Designing a minibinder against [ribosomal protein bS18]-alanine N-acetyltransferase from Eubacteriales

Target sequence: MKWKVRKAALSDLESIVRIDRASHAIPWPQEALGDCITGREAILILVCRQDMPGAPAGFAAGRFLSGEFEILNIAVTPKRRNRGLGHLLMDGLREEAVRRGCHTWILEVREGNLAARHLYESCGFVEVGKRRGYYADTGEAAILMAGRLSGDLEE

Starting binder: MDFEKMTLEEQNRAERENPAYFAMYMSRARRRGRAVAARLKLEGRDSTDGLTPEEREVYEAFVRNAELRRAR

Modelled complex:
């Protein structure tokens, strides 16, 4: 079974909304996901089976800044979760960020979201900041993570 | 989504639940300041030496706002 990554189009929006709602306790509004598809400084990519390009199993969204790329959302449908699809999405975002001249990519993630943190660490992200007590109702920290997009990583 | 129409409590909950989503709607200056702060830490730097005037401005504003929030 072969998986491919491609850019989203507005015709994909309903599928993206369904994946987001199935993946997050508090999903993004449809308008926000649509803004990532159409925005000039944003991108939303999908992972689909090669033989089923109209049936995405995951998506990732990010935003370009002045040399920095922000990862904003990533989700894989629960029934298709494995380390391979998340990494494919991250590789796709890296490729687009490098193509646009970004040298650093960043994200913030809830301290207790261990699955996401493991994925990011496996992609070369490191913790660069922690805002202790940032979430007043839970006391949970926001973890700021960053990685280099252009580097000479050797064996 | 319009953060200006959400109550402060709704904004705080949205940020705590999904900081990446909240970052989508932060001003460009705040996002820049956060990005500069992250880059400095990634590079192992504790100083603003070498930042452009724009980078220094957004970084210092970012740090100041974080300190004001903690002081509350």
């Amino acid at each position: 079974m072969k998986w491919k990554v491609r850019k989203a189009a507005l015709s994909d929006l309903e599928s993206i909304v369904r994946i987001d709602r199935a993946s997050h306790a508090i999903p993004w509004p449809q308008e926000a996901l649509g803004d990532c598809i159409t925005g000039r400084e944003a991108i939303l990519i999908l992972v689909c089976r090669q033989d089923m390009p109209g049936a995405p199993a995951g998506f990732a969204a990010g935003r370009f800044l002045s040399g920095e790329f922000e990862i904003l959302n990533i989700a894989v449908t629960p029934k298709r979760r494995n380390r391979g699809l998340g990494h494919l999405l991250m590789d796709g975002l890296r490729e687009e960020a490098v193509r646009r001249g970004c040298h650093t990519w960043i994200l913030e993630v809830r301290e207790g979201n261990l699955a996401a943190r493991h994925l990011y660490e496996s992609c070369g992200f490191v913790e660069v900041g922690k805002r202790r007590g940032y979430y007043a109702d839970t006391g949970e920290a926001a973890i700021l993570m960053a990685g280099r997009l252009s580097g000479d990583l050797e064996e | 989504m319009d953060f200006e129409k959400m109550t402060l409590e709704e904004q705080n909950r949205a940020e705590r639940e999904n900081p990446a989503y909240f970052a989508m709607y932060m001003s460009r200056a705040r996002r820049r300041g956060r990005a500069v702060a992250a880059r400095l830490k990634l590079e192992g730097r504790d100083s603003t030496d070498g930042l452009t005037p724009e980078e220094r401005e957004v970084y210092e504003a970012f740090v100041r706002n974080a300190e004001l929030r903690r002081a509350r």

All structures and binding effects here are predictions, not measurements, and they may be mistaken.

1. What does K41→P do to the binder, whose K41 sits in helix 2 against the target's V128? Predicted binding is weaker, and the starting design stays. The variant cannot be placed reliably on the target, probably because proline lacks the backbone NH that a helix needs.

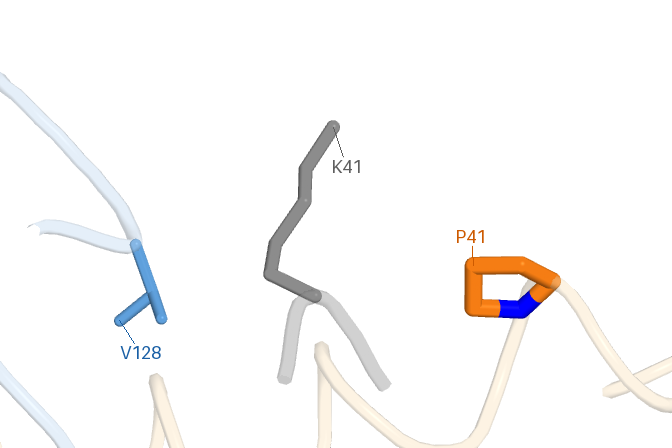
K41→P beside target V128, with the old side chain in gray, the new one in orange and target residues in blue. Throughout, dashed lines are the polar contacts of just the one model drawn; the discussion ignores those that don't recur across predictions.

2. How does A38→S fare, given that this helix 2 alanine rests on the target's I106 and L144? It ranks worse and is dropped. No dependable binding arrangement emerges. Serine is hardly larger, so the likely cost is putting a hydroxyl against nonpolar side chains that cannot hydrogen-bond to it.

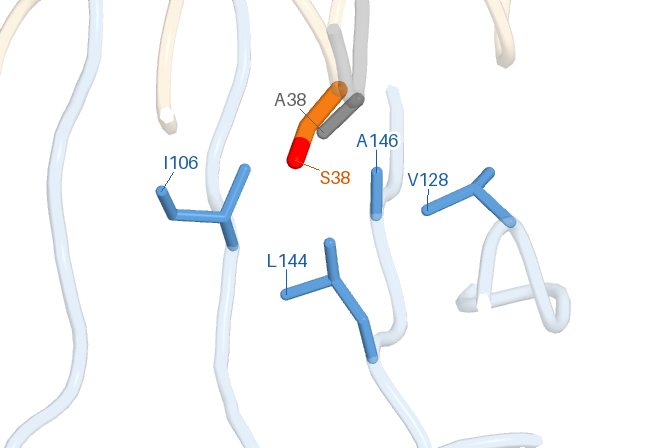
A38→S with target I106, V128, L144 and A146.

3. What follows from P19→S, at a loop proline lying against the target's Y135? The calculation favors it, making this the best design so far. S19 touches both Y134 and Y135 of the target, and binder R32 gains contact with target L65. A more flexible loop may settle more easily against the tyrosines.

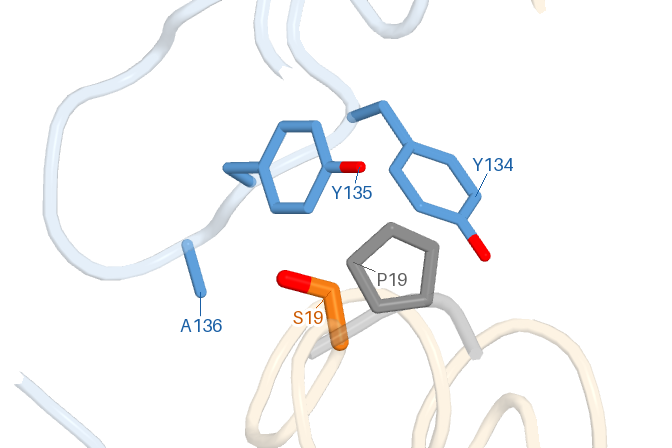
P19→S with target Y134, Y135 and A136.

4. What about R69→F, which replaces a loop arginine near the target's positively charged R131? The ranking is about the same, so it is not kept. F69 meets target L144, and binder A20 meets target W28. Trading a possible repulsion for a nonpolar contact sounds helpful, but brings no clear gain here.

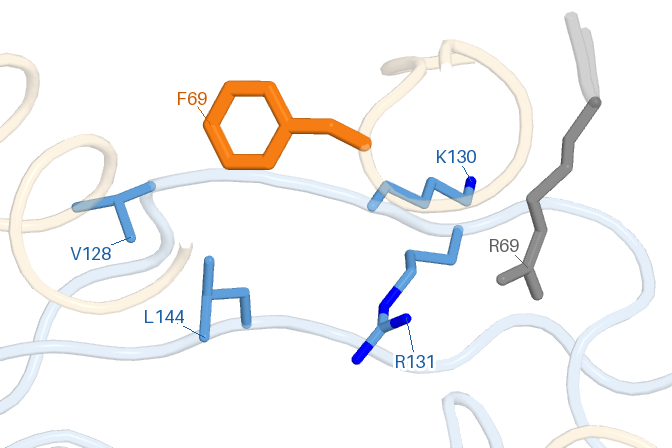
R69→F with target V128, K130, R131 and L144.

5. How do M24→Q, R28→E, R34→M and A35→H act together? Loop residue M24 touches target W28 and C36, and its backbone hydrogen-bonds to target R63. In helix 2, R28 bonds to target E41 and S66, R34 forms salt bridges with target E70 and E108, and A35 rests on target E68. Predicted binding is far weaker, and the set is discarded. The model finds no trustworthy placement. Taking positive charge away from the target's glutamates is a plausible cause, though no single mutation can be blamed.

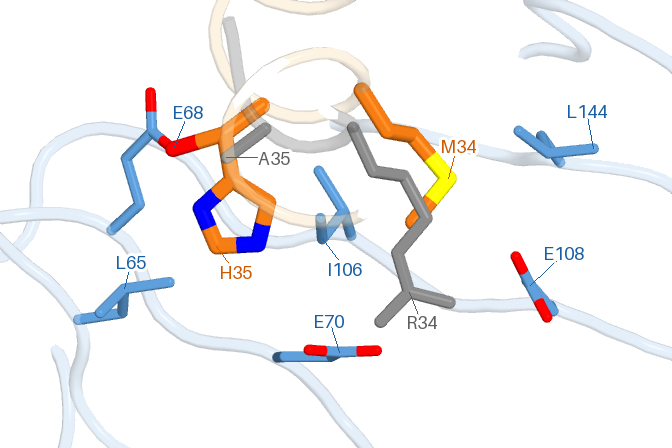
R34→M and A35→H with target L65, E68, E70, I106, E108 and L144.

6. What comes of A23→G, M24→L and A66→W, all in loops? Neither alanine has a lasting target contact, while M24 touches the target's W28, C36 and R63. This variant ranks far better and becomes the best design so far. The binder shifts, and W66 lies against target E108, G129, K130, R131, A142 and L144. G23 makes a backbone hydrogen bond to target R63, and L24 meets target A32. Binder F22 and R34 reach target Y134 and I106 respectively, although R34 also nears target R63 and binder R32 loses its salt bridge to target E68. The broad surface covered by tryptophan is an appealing explanation, but the three mutations share the credit.

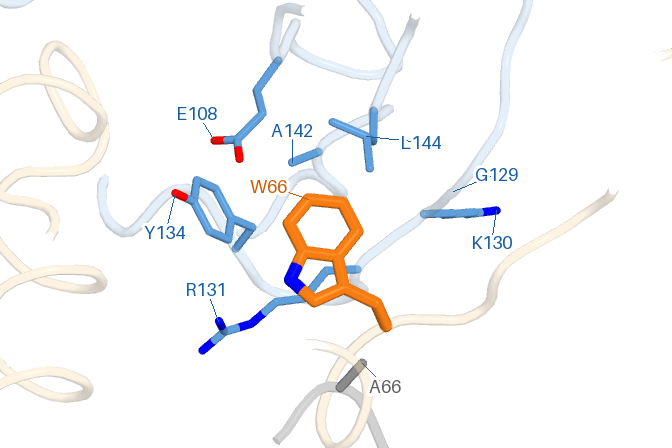
A66→W with target E108, G129, K130, R131, Y134, A142 and L144.

7. Does R16→L matter, at a helix 1 position that only grazes the target's A136? Predicted binding is essentially unchanged, and the mutation is left out. L16 touches target I26 while binder A20 loses contact with it, so one nonpolar contact may simply replace another.

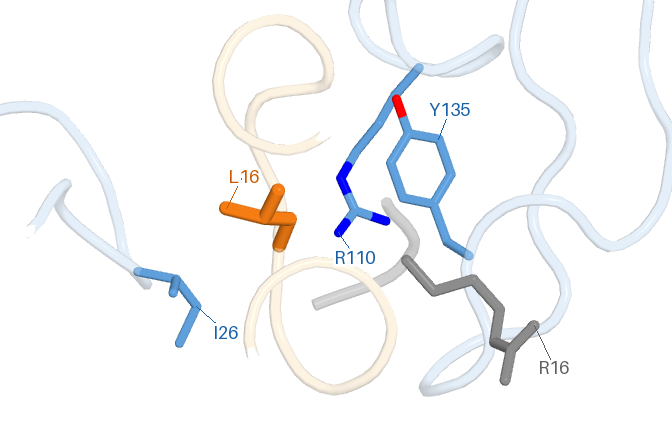
R16→L with target I26, R110 and Y135.

8. What if R16→L comes with E9→D, R28→K and V63→A? E9 in helix 1 and V63 in helix 3 have no persistent target contacts, R16 grazes target A136, and R28 pairs with target E41 and touches target L65. The variant is favored, and all four mutations enter the best design so far. The binder moves, K28 only brushes target L65, and the other new residues hold no steady contact. Binder A20 also leaves target I26, and binder R69 stops resting on target E127 and V128. These contacts do not explain the gain.

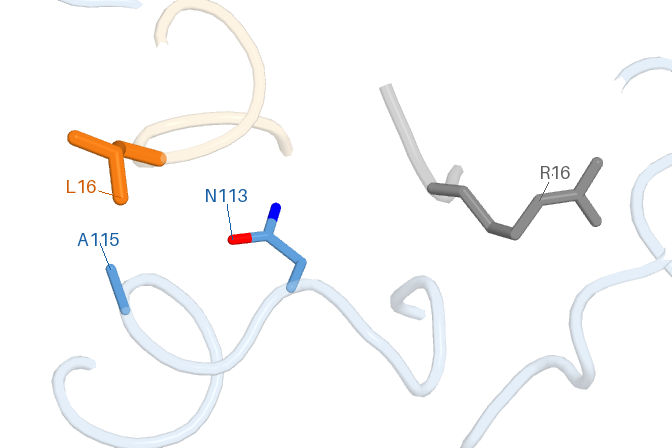
R16→L with target N113 and A115.

9. Where do A14→I, S19→K, R31→Q and L42→Q lead? A14 in helix 1 has no regular partner, and S19 now just reaches target E108. In helix 2, R31 lies along target R63 and L65, bonds to the backbone of target F64 and pairs with target E70. L42 covers target A146 and G147, with a backbone hydrogen bond to target R148. The calculation strongly disfavors the set, and it is dropped. No reliable complex is predicted, perhaps because the glutamines supply neither the charge of R31 nor the nonpolar surface of L42.

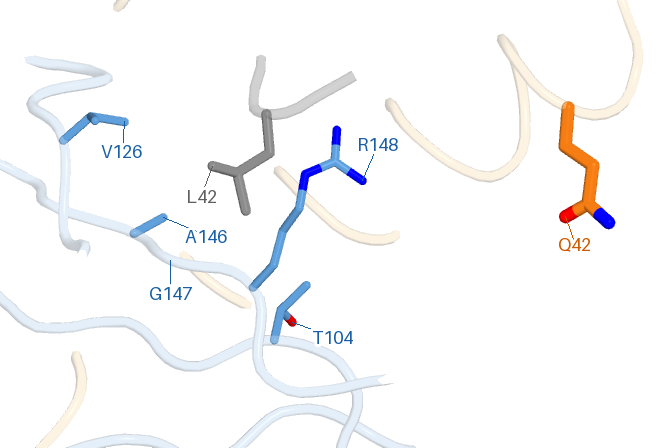
L42→Q with target T104, V126, A146, G147 and R148.

10. What is the effect of A14→Y, L24→P, R34→I and L68→P? A14 has no regular partner, and loop residue L68 skims target V128, G129 and L144. L24 touches target W28 and A32 and bonds to target R63, while R34 pairs with target E70 and E108 and rests on target I106 and L144. The result ranks far worse and is set aside. Its position on the target is uncertain. Isoleucine cannot make salt bridges, and the prolines may distort their loops, but these effects cannot be separated.

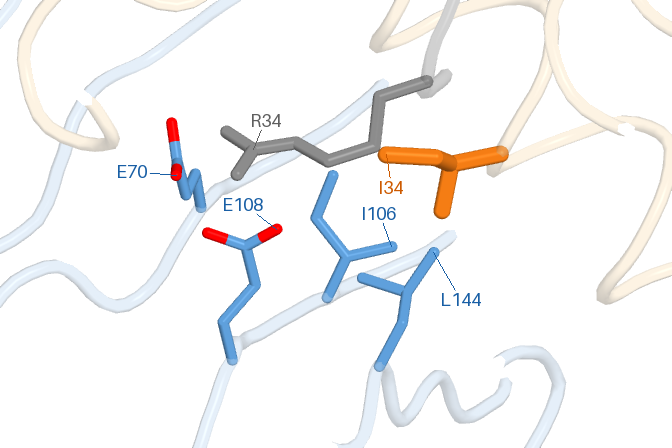
R34→I with target E70, I106, E108 and L144.

11. How does the binder respond to N12→E, K41→Y and D46→N? N12 in helix 1 and D46 in a loop lack steady contacts, and K41 touches target V128. The ranking hardly moves, so none is kept. With the binder repositioned, E12 pairs with target R131, Y41 spans target V126 and V128, and binder L16 meets target R131 and Y134. Binder E15, however, approaches the like-charged target E108, which may offset these additions.

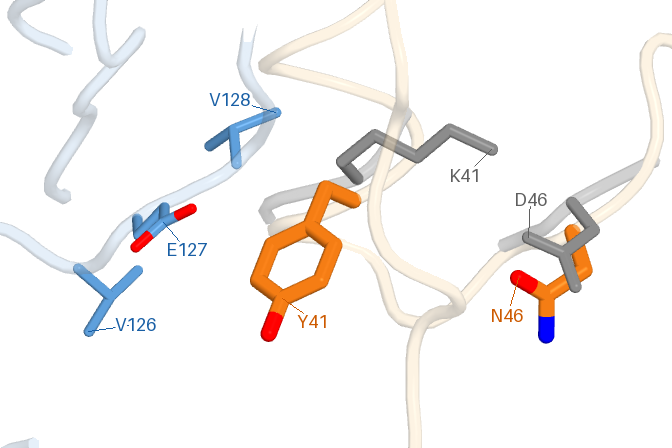
K41→Y and D46→N with target V126, E127 and V128.

12. What happens with R31→E, R34→K and E43→I, all in helix 2? Both arginines pair with target E70, R34 also pairs with target E108, and E43 lightly touches target R148. Predicted binding is much weaker, and the variant is rejected. The binder shifts, none of the new residues keeps a stable contact, and binder L24 leaves target W28. Glutamate at 31 would be expected to repel target E70, and lysine at 34 may not reproduce arginine's reach and hydrogen bonding, though neither is tested alone.

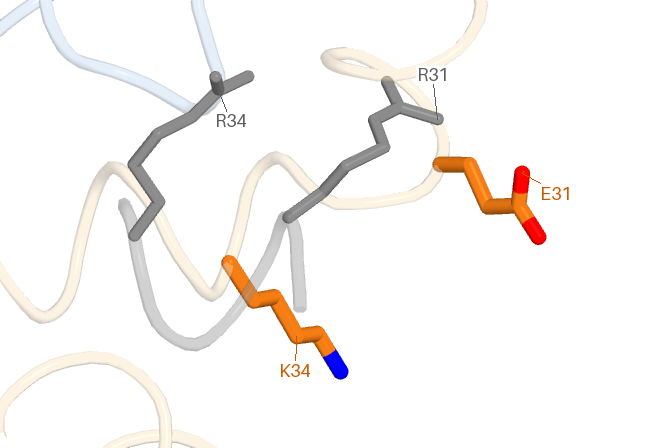
R34→K and R31→E, with no target residue near enough to be drawn.

13. How about A14→G, A20→N, E67→V and L68→A? A14 has no regular partner, A20 in its loop grazes target I71, L72, N73 and E108, and L68 skims target V128, G129 and L144. Loop residue E67 pairs with target R132 and bonds backbone to backbone with target K130. This set ranks worse and is not retained. The binder moves, N20 just brushes target W28, and the other new residues have no lasting contacts. Binder M6 reaches target A115, but binder R69 loses its backbone bond to target V128. The loss probably reflects this late loop coming away from the target's strand.

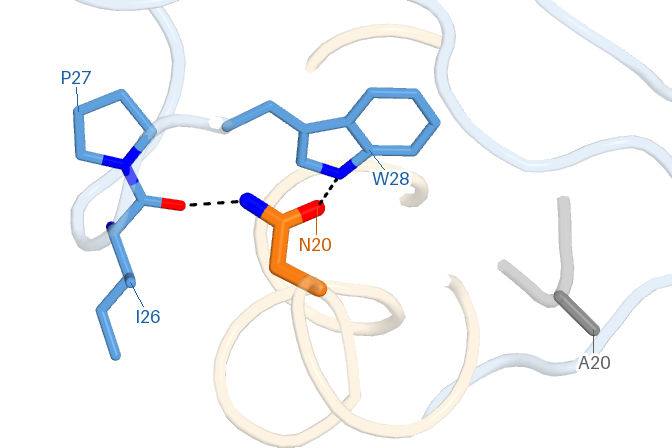
A20→N with target I26, P27 and W28.

14. What do K41→Y and D46→N do alongside Y25→H? K41 touches target V128, D46 has no steady partner, and loop residue Y25 brushes target P29 and A32. The calculation shows no real preference, so the best design so far stands. In a shifted arrangement, Y41 again spans target V126 and V128, while H25 and N46 hold no contact. Binder L16 meets target Y134, and binder R69 meets target E127 and V128. Position 41 seems to accept an aromatic ring without clear benefit.

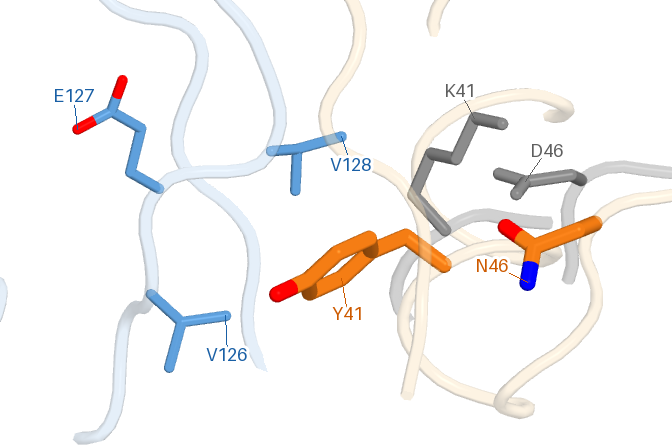
K41→Y and D46→N with target V126, E127 and V128.

15. What results from the loop mutations E17→K, A20→M and A71→R? E17 has no consistent partner, A20 grazes target I71, L72, N73 and E108, and A71 just reaches target V126. Predicted binding stays about level, and these are not adopted. After a shift, R71 makes a salt bridge and a backbone bond with target E127, and binder R70 touches target V126. K17 and M20 have no steady contacts. Bonds made by a presumably mobile, exposed tail may be worth little.

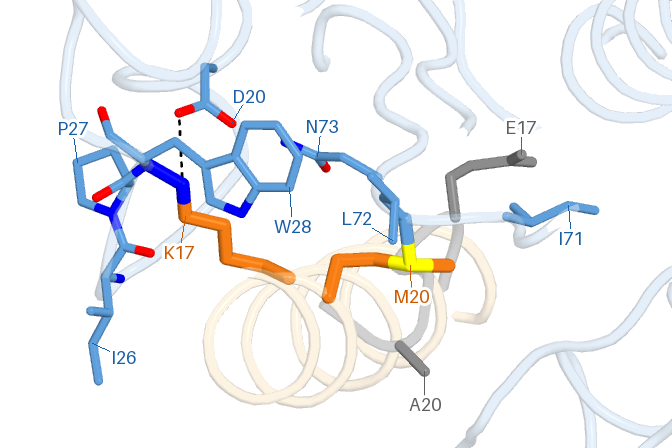
A20→M and E17→K with target D20, I26, P27, W28, I71, L72 and N73.

16. What does Y25→H do alone, replacing the tyrosine that brushes target P29 and A32? It ranks about the same and is not carried forward. H25 holds no regular contact, and the repositioned binder rests R69 on target E127 and V128. The tyrosine's light contact apparently contributes little.

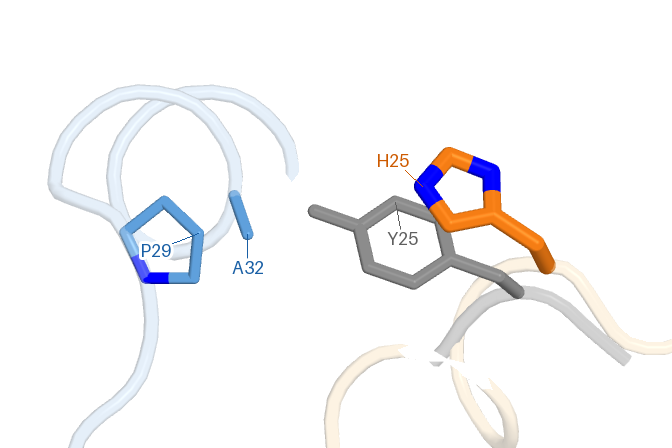
Y25→H with target P29 and A32.

17. How do M6→Q, R30→Q and L42→P fare? Loop residue M6 has no steady contact, R30 in helix 2 sits near the like-charged target R131, and L42 touches target A146, G147 and R148. The variant is heavily disfavored and dropped. No convincing placement is found. Proline could both disturb helix 2 and remove leucine's contacts, although the other mutations may contribute.

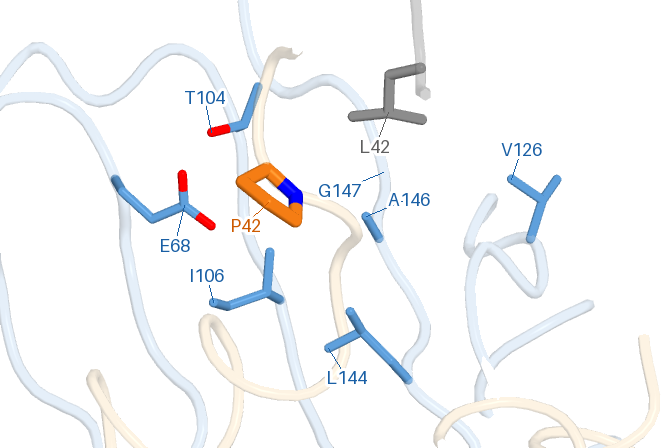
L42→P with target E68, T104, I106, V126, L144, A146 and G147.

The best design overall is variant 8, which ranks far better than the start and has a confidently predicted interface. It carries E9→D, R16→L, P19→S, A23→G, M24→L, R28→K, V63→A and A66→W.

Final binder: MDFEKMTLDEQNRAELENSAYFGLYMSKARRRGRAVAARLKLEGRDSTDGLTPEEREVYEAFARNWELRRAR

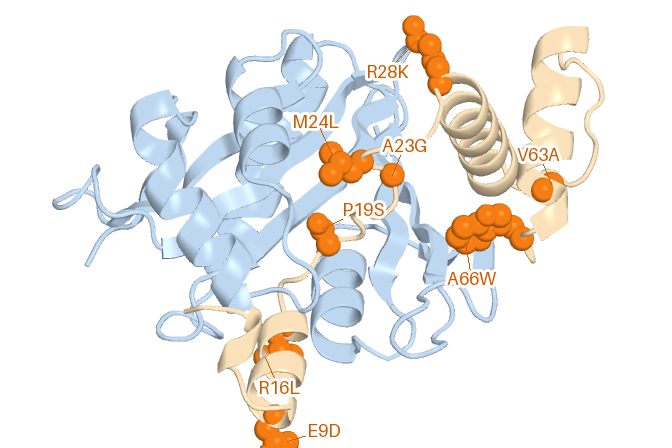
The final complex, with the target in pale blue, the binder in pale orange and side chains that differ from the start as orange spheres.

What, then, does this target want? The predictions favor an intact helix 2 lying across its strands. Binder R31 and R34 supply positive charge to target E70 and E108, despite the nearby target R63. Position 38 suits a small nonpolar residue against target I106, position 41 accepts lysine or tyrosine over target V128, and leucine at 42 covers target A146 and G147. The case for R31, R34 and L42 rests on variants with several mutations.

The favored design also has tryptophan at 66, against target G129 to R131, A142 and L144, with binder F62 touching that same leucine. Binder E67 pairs with target R132, and the backbones of E67 and R69 bond to target K130 and V128. In the earlier loop, binder Y21 and L24 meet target W28, and the backbones of G23 and L24 bond to target R63. Serine is preferred to proline at 19.

The predictions argue against proline in helix 2, a hydroxyl at 38, and combinations that remove the central arginines or loosen the loop around E67. Extra contacts at the edges of the interface do not reliably strengthen predicted binding.